A helical minibinder against a Lactobacillaceae MarR family regulator

The starting design was an 83-residue minibinder that laid three helices against a mostly helical surface of its target, a MarR family winged helix-turn-helix transcriptional regulator from Lactobacillaceae.

Target sequence: MNILRAEKKMLSNSEYNDLSPKDLHLIHLIGKMETITVSNLASSVGTTKSTITKSINILFKKGYVIRRRNLSDRRYVYISLSKKGITLFNINDKLHDQIINKLLEEFNEREKEKFKNGILSINTELLNYI

Starting binder sequence: MSKIEELFSRILKKLDKMIDDTKEDKGIALVIKAFKKLYEKKMEKYLEKNAKDVSVKSVALEFLSLTEYFLIKALFEYKKKKQ

Backbone model:
């Protein structure tokens, strides 16, 4: 939660001041996945589908997310970001990069490259199961 | 559970390789060790539960979403200890 609070504080003087730290986290998760089911989003946050549905309804009313149903099975609802949501996601993603770069500044380029390549390798493996 | 265990084994092997590749770079190696510990704690939660109701895709999505947060947390802990 310290990371989420830092992100909220950085955005406190912006047009996105109407969002809680949890809202920013949800937008980040949805943006990283491009589209995601309510079930997978609830699992990622570690909460119930009911709780996530309430949060998504709020974000929808505020114009940050859109919903669509699976054409083959209308019981599945997919969540993605609206244009407003994408704009916020890009700003927040840049803030994450700035935080990471600041924290890494004491390391030399060799150390950073080893770390970045390792992270890429882990994420590539995770994508093989998606 | 074999698919989830396979995923965890592959991720831990990559983390161990990262630590081995950086053992001459003590600072970054400490960050990677803290990073690995965060993965291990999250993995333990899945292994303690009856995971028959949890798909490997769902687990992979969750860990993908957590990678940046684990990184930032590990770096903060390294910086705090250095002060």
């Amino acid at each position: 939660m310290n990371i989420l609070r830092a992100e909220k504080k950085m955005l406190s003087n912006s047009e996105y001041n109407d969002l809680s730290p949890k809202d920013l986290h949800l937008i980040h998760l949805i943006g990283k996945m491009e589209t995601i089911t309510v079930s997978n989003l609830a699992s990622s946050v570690g909460t119930t589908k009911s709780t996530i549905t309430k949060s998504i309804n709020i974000l929808f009313k505020k114009g940050y997310v859109i919903r669509r149903r699976n054409l083959s099975d209308r019981r599945y609802v997919y969540i993605s970001l609206s244009k407003k949501g994408i704009t916020l996601f890009n700003i927040n993603d840049k803030l994450h990069d700035q935080i990471i770069n600041k924290l890494l500044e004491e390391f030399n380029e060799r150390e950073k490259e080893k770390f970045k390549n390792g992270i890429l390798s882990i994420n590539t493996e995770l994508l093989n199961y998606i | 559970m074999s698919k989830i265990e396979e995923l965890f084994s592959r991720i831990l092997k990559k983390l161990d390789k990262m630590i081995d590749d950086t053992k001459e770079d003590k600072g970054i190696a400490l960050v990677i060790k803290a990073f690995k510990k965060l993965y291990e704690k999250k993995m333990e939660k899945y292994l303690e539960k009856n995971a028959k109701d949890v798909s490997v895709k769902s687990v992979a999505l969750e860990f993908l979403s957590l990678t940046e947060y684990f990184l930032i947390k590990a770096l903060f802990e390294y910086k705090k200890k250095k002060q």

Binder helix 1 ran along the target from K114 to Y129, and helix 2 met target F107, F115 and I119. Helix 3 reached from target I130 across H96 and I100 to L103 and E106. Salt bridges bordered this largely nonpolar face.

All structures and binding outcomes here were computed, with no measured affinities behind them. Each mutant was compared with the parent sequence, meaning the best design up to that point.

1. K3Y and E68D changed a lysine that grazed target Y129 and a glutamate that hydrogen-bonded to target H96, near the like charges of D93 and D97. The variant behaved in prediction as a binder about equivalent to the parent sequence. Binder Y3 remained marginal, while D68 traded the hydrogen bond for packing on target I100. The shorter acid still sat near both target aspartates, so any repulsion probably persisted. Neither edit was kept.

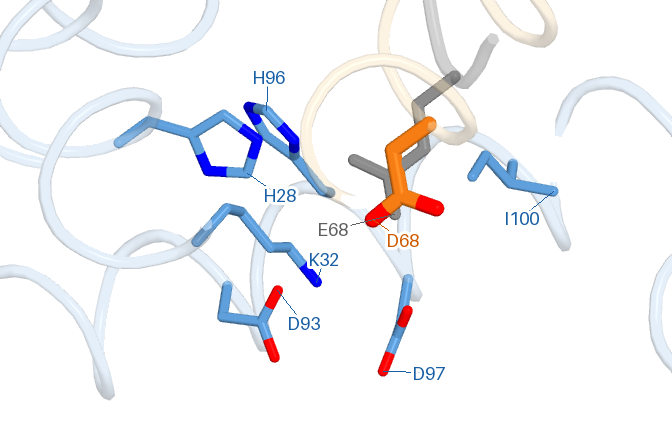
E68D is shown near target D93, H96, D97 and I100, with the old side chain gray, the new one orange and target residues blue. Only one of the repeated predictions is pictured each time, with dashes for its possible hydrogen bonds; the description keeps to bonds found in a majority of the models.

2. E62Q and E68M removed two acids, one resting on target S44 and the other bonded to target H96. The pair was expected to leave the strength of the complex about unchanged. Binder Q62 only brushed target S44, and M68 packed against target H96 and I100. Relief of charge repulsion may have offset the lost hydrogen bond, or position 68 may simply have mattered little. The parent sequence stood.

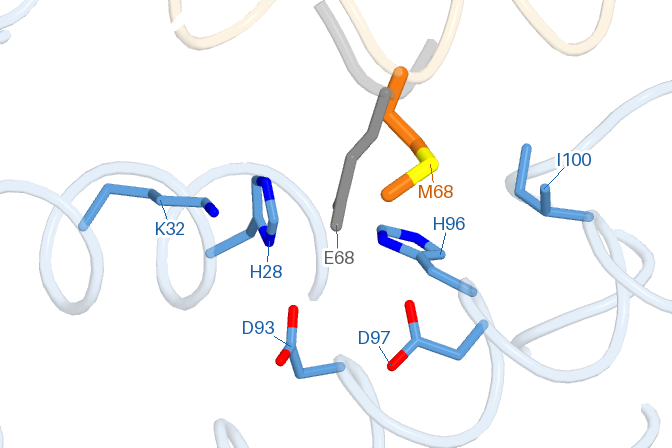
E68M is shown among target D93, H96, D97 and I100.

3. D25R reversed the charge of a loop residue salt-bridged to target R110 and K114, and A60V enlarged an alanine lying against target L126 and I130. With these edits, the target was predicted to find the binder a far looser partner. No reliable bound arrangement emerged. An arginine facing two basic residues could have been repelled, and valine could have crowded its site, but the effects could not be separated. Both edits were dropped.

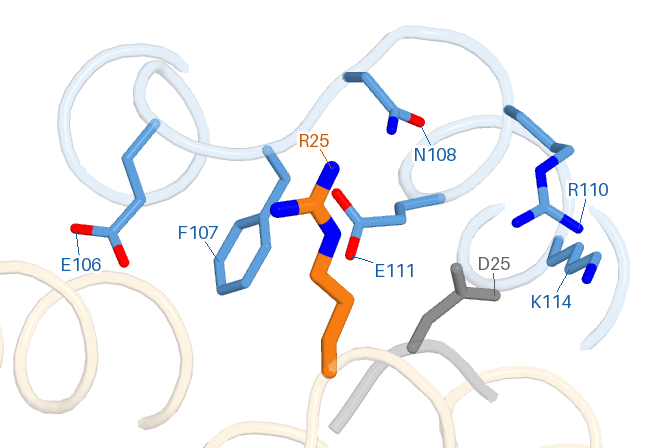
D25R is overlaid on the parent sequence's pose, near target R110, E111 and K114.

4. D21N altered a residue with a backbone hydrogen bond to target K114, and L75K replaced a leucine packed on target L103 and L104. Modelled with the target, the mutant was seemingly a much weaker binder. Its placement was too uncertain to assign contacts. Putting a charge against two leucines looked the likelier cause, since asparagine resembles aspartate in shape and can still form hydrogen bonds. Neither edit went forward.

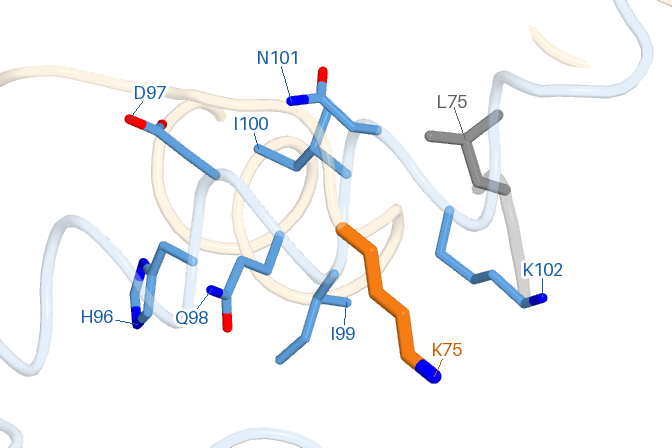
L75K is overlaid on the parent sequence's pose, beside target H96 through K102.

5. L61A trimmed a leucine touching target M33 and I130, while Y78W replaced a tyrosine that hydrogen-bonded to target E106 and lay on F107. The variant behaved computationally much like the parent sequence. Binder A61 retained both neighbors, and W78 packed on target E106 and F107 without the hydrogen bond. The surviving packing may have been sufficient at both sites. The edits were not adopted.

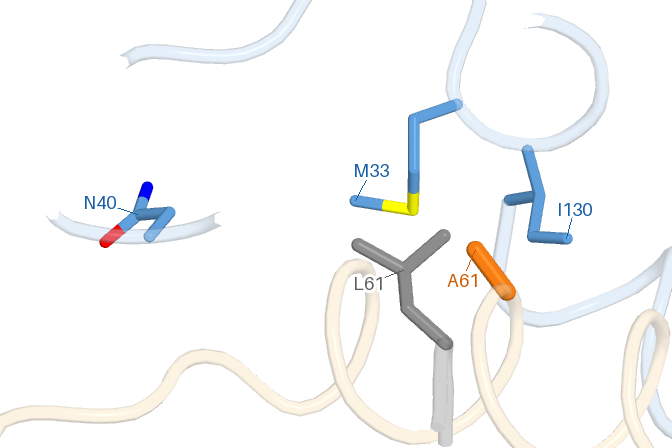
L61A is shown with target M33, N40 and I130.

6. I28L changed a helix 2 residue set against target F107, E111 and F115, and E62L replaced the glutamate on target S44. Together they were expected to strengthen the complex. Both leucines kept the partners of their predecessors, so the contacts offered no clear explanation. Different branching may have suited the two phenylalanines, or a nonpolar residue may have suited position 62, where neutral glutamine had brought no gain alongside E68M. This mutant became the parent sequence.

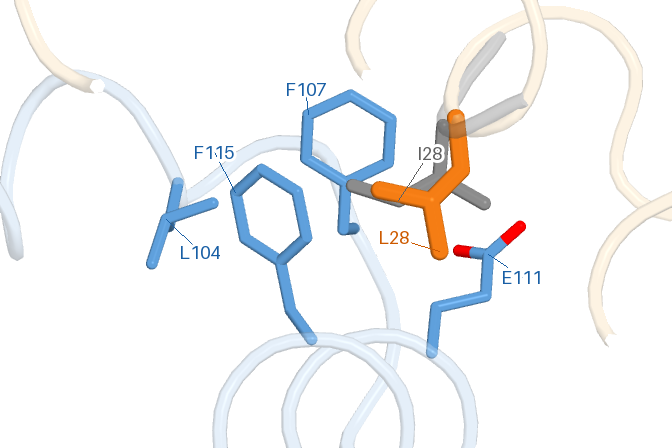
I28L is shown with target L104, F107, E111 and F115.

7. L7V shortened a leucine on target L126 and Y129, and S65Y enlarged a serine that touched target L29 and hydrogen-bonded to the backbone of S44. With both built in, the target was predicted to find the binder a much looser partner. The complex could not be placed with confidence. The tyrosine ring may not have fitted where serine did, and valine may have fallen short of its partners. Both edits were discarded.

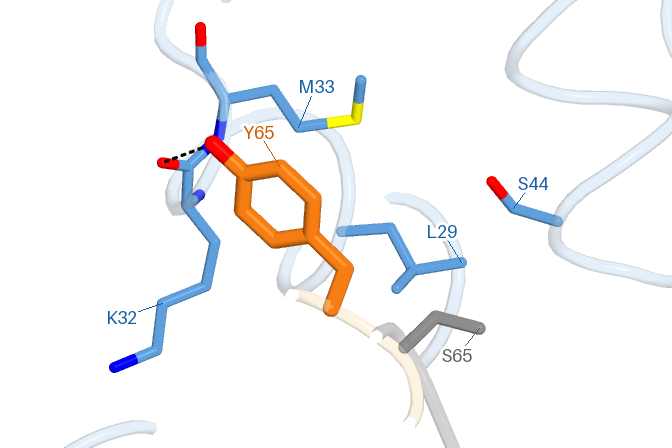
S65Y is shown with target L29, K32, M33 and S44.

8. I11V shortened a residue contacting target I122, E125 and L126, and F76L replaced a ring that scarcely reached target L103. The modelled mutant was seemingly no different as a binder. Binder V11 kept only target L126, and binder K14 lost packing on target S121 and E125, but L76 settled onto target L103. Gains and losses may have balanced. The parent sequence was retained.

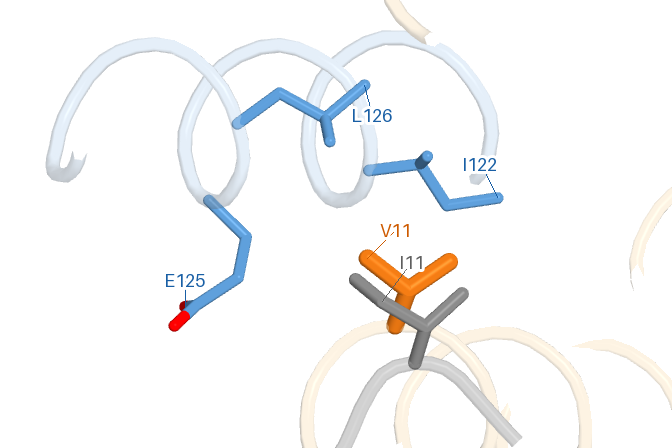
I11V is shown with target I122, E125 and L126.

9. S58N changed a serine hydrogen-bonded to target S43, and L64Y changed a leucine on target N123 and L126. In prediction, the variant behaved as a roughly equivalent binder. Binder N58 preserved the bond, and Y64 additionally reached target M33, L127 and I130. Losses elsewhere, including the salt bridge from binder D25 to target R110, perhaps cancelled the wider packing. Neither edit was kept.

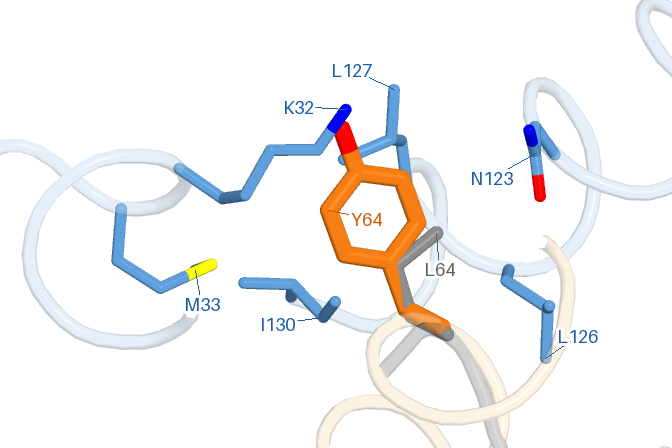
L64Y is shown with target M33, N123, L126, L127 and I130.

10. L64I rebranched the leucine on target N123 and L126, and I72Q replaced an isoleucine set among target I3, I99 and I100. The pair was expected to weaken the complex greatly. Binder I64 held the same partners, but Q72 made no lasting contact. The binder shifted, and its L7 and R10 lost packing. A polar amide probably suited the isoleucine cluster poorly, although L64I was not tested alone. The mutant was set aside.

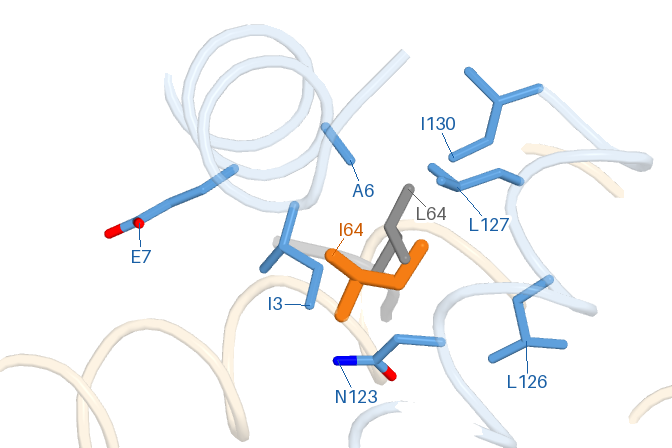
L64I is shown near target N123, L126, L127 and I130, with the earlier binder overlaid on the mutant's pose.

11. M18Q replaced a methionine lying over target F115, G118 and I122, and K82N removed a lysine salt-bridged to target E106. Modelled in the complex, this mutant seemed to bind about as well as the parent sequence. Binder Q18 touched only target G118, and N82 had no steady partner. The lost contacts were apparently dispensable, perhaps offset by new packing of binder L71 on target I119. The edits were not carried forward.

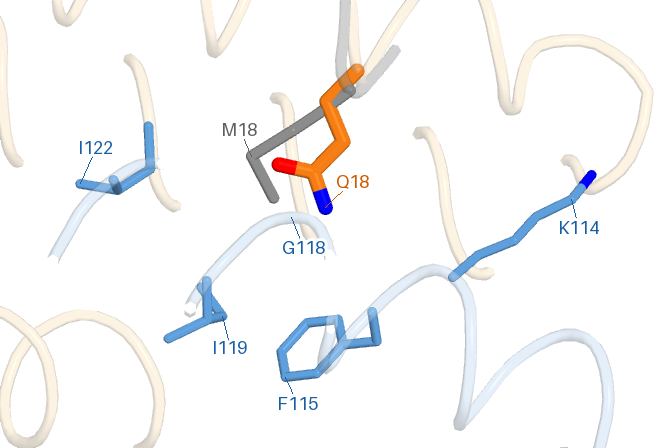
M18Q is shown with target F115, G118, I119 and I122.

12. L71R and L75F replaced two leucines, the first on target I100 and F115 and the second on target L103 and L104. The variant behaved in prediction as a severely compromised binder. Binder R71 lay against target F115 and I119, leaving I100, while F75 added target F107. A charge in these nonpolar surroundings was a plausible cause, though the larger ring could also have strained the fit. Both edits were dropped.

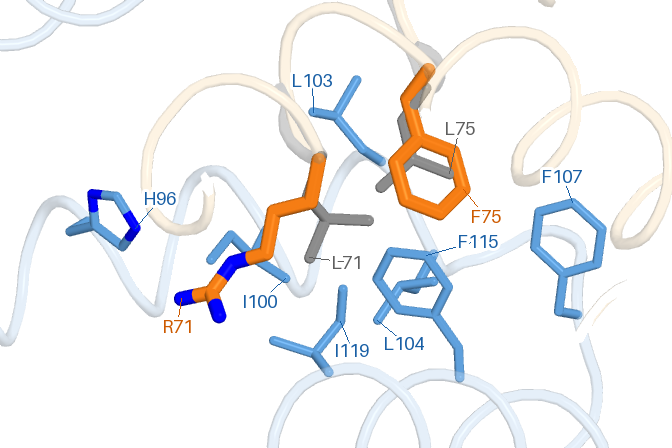
L71R and L75F are shown with target I100, L103, L104, F107, F115 and I119.

13. G27I added a side chain where glycine had skimmed target F107. Y69T replaced a tyrosine that packed on target I3, L4, H25, H28 and H96 and hydrogen-bonded to H25. The edits were expected to weaken the complex. Binder I27 packed on target F107 as binder Y78 lost that contact, and T69 hardly reached target I3 and H96. Losing the ring's broad coverage probably hurt, though bulk at position 27 may have contributed. The parent sequence stood.

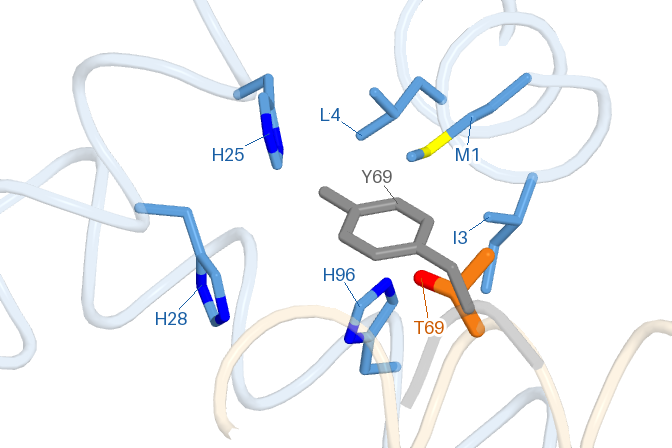
Y69T is shown with target I3, L4, H25, H28 and H96.

14. V54F changed a loop valine with no consistent target contact, and F63L changed a phenylalanine on target L126. With these edits, the target was predicted to find the binder a tighter partner. Binder F54 just grazed target S43, and L63 stayed on target L126. Farther off, binder Y69 gained packing and a hydrogen bond with target E7. The edited sites explained little directly, so a subtle reseating of helix 3 was one possible reason. This mutant became the parent sequence.

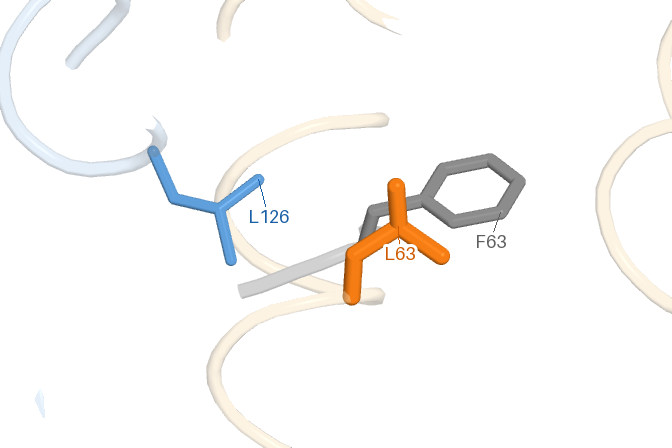
F63L is shown beside target L126.

15. L15Y enlarged a leucine on target I122, and D25S replaced the aspartate paired with target R110 and K114. The modelled mutant was seemingly a far weaker binder. Binder S25 hydrogen-bonded to target E111, but the salt bridges were gone. Binder Y15 stayed on target I122, while M18 lost it. Taken with D25R, this suggested that the acid mattered, although each mutant had a second edit. Neither change was kept.

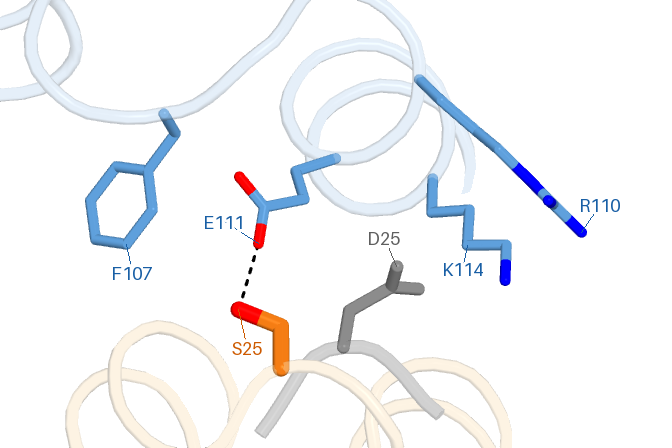
D25S is shown with target F107, R110, E111 and K114.

16. R10K replaced an arginine salt-bridged to target E125 and hydrogen-bonded to Y129, and G27A changed the glycine at the edge of target F107. The variant behaved computationally as a compromised binder. Binder K10 preserved the arginine's interactions and A27 packed on target F107, though binder M18 lost target I122. The contacts did not clearly account for the result, but both mutants with a side chain at position 27 had fared worse, hinting at a preference for glycine. The edits were discarded.

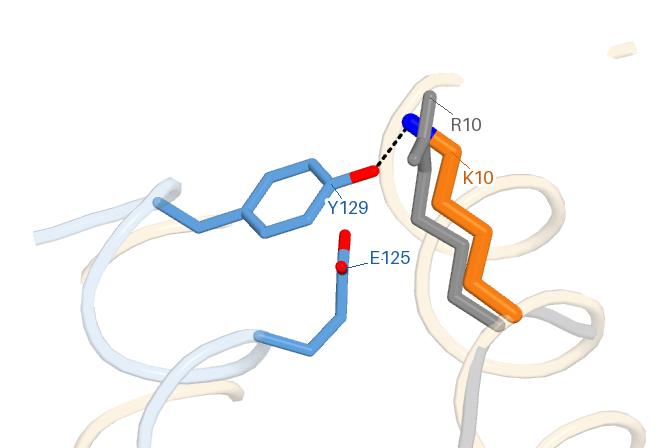
R10K is shown with target E125 and Y129.

17. L7M changed the leucine on target L126 and Y129, and Y46F removed the hydroxyl from a tyrosine lightly touching target S43. The pair was expected to weaken the complex substantially. Binder M7 kept its partners, F46 had no stable contact, and binder S58 lost its contacts with target S43 and S44. The hydroxyl may have helped organize that corner, but L7V had also appeared in a much poorer mutant, so leucine's shape could have mattered too. The parent sequence was retained.

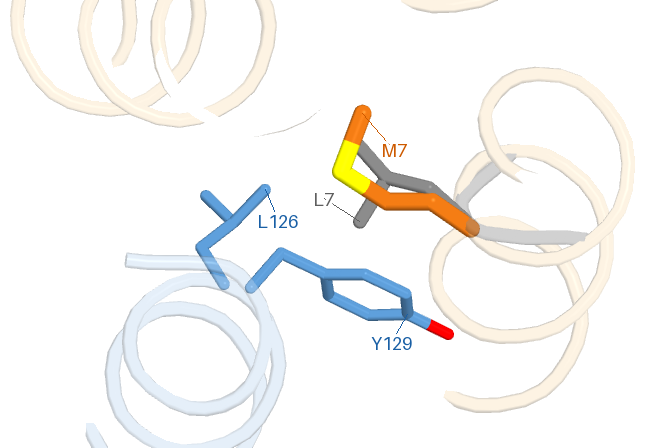
L7M is shown with target L126 and Y129, with the earlier binder overlaid on the mutant's pose.

18. K14S shortened a lysine that hydrogen-bonded to target S121 and lay along I122 and E125. I72Y enlarged the isoleucine among target I3, I99 and I100. With both introduced, the target was predicted to find the binder a far looser partner. Binder S14 barely reached the target, and binder R10 and I11 lost packing on target E125. Binder Y72 kept its neighbors and added hydrogen bonds to target H96. Those bonds apparently could not make up for a loosened helix 1, an oversized ring, or both. Neither edit was kept.

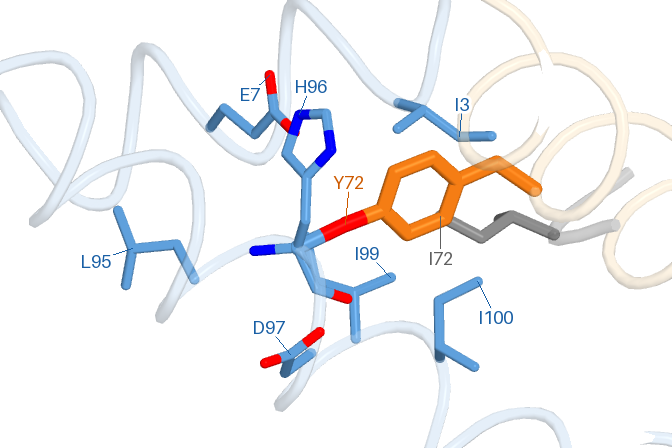
I72Y is shown with target I3, H96, I99 and I100.

The best design overall was mutant 14, which carried I28L, V54F, E62L and F63L. It was predicted to bind far better than the starting design, and its interface was modelled with confidence.

Final binder sequence: MSKIEELFSRILKKLDKMIDDTKEDKGLALVIKAFKKLYEKKMEKYLEKNAKDFSVKSVALLLLSLTEYFLIKALFEYKKKKQ

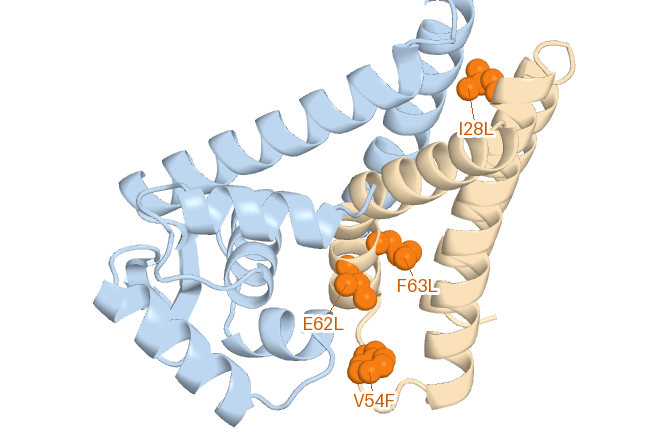
The whole final complex is shown with the target pale blue, the binder pale orange and side chains that differ from the start as orange spheres.

Against this target, the predictions favored medium-sized aliphatic side chains at binder positions 71, 72 and 75, covering target I3, I99, I100, L103, L104 and F115. Around that core, they favored an acid at binder position 25 facing target R110 and K114, and a tyrosine at 69 reaching target I3, E7 and H96. On helix 1, they favored keeping L7, R10 and K14 along the target stretch from S121 to Y129. The predicted gains came with leucines at binder positions 28, 62 and 63 and phenylalanine at 54, with little change in those residues' partners. Because edits always came in pairs, each single-position preference remained an inference.

The predictions disfavored mutants that put charged or polar groups in the nonpolar core, removed the acid at binder position 25, or added bulk at binder G27, A60 or S65. Binder positions 3, 11, 18, 58, 61, 68, 76, 78 and 82 tolerated the substitutions tried. Extra contacts alone, as with tyrosine at 64 or 72, did not ensure stronger predicted binding.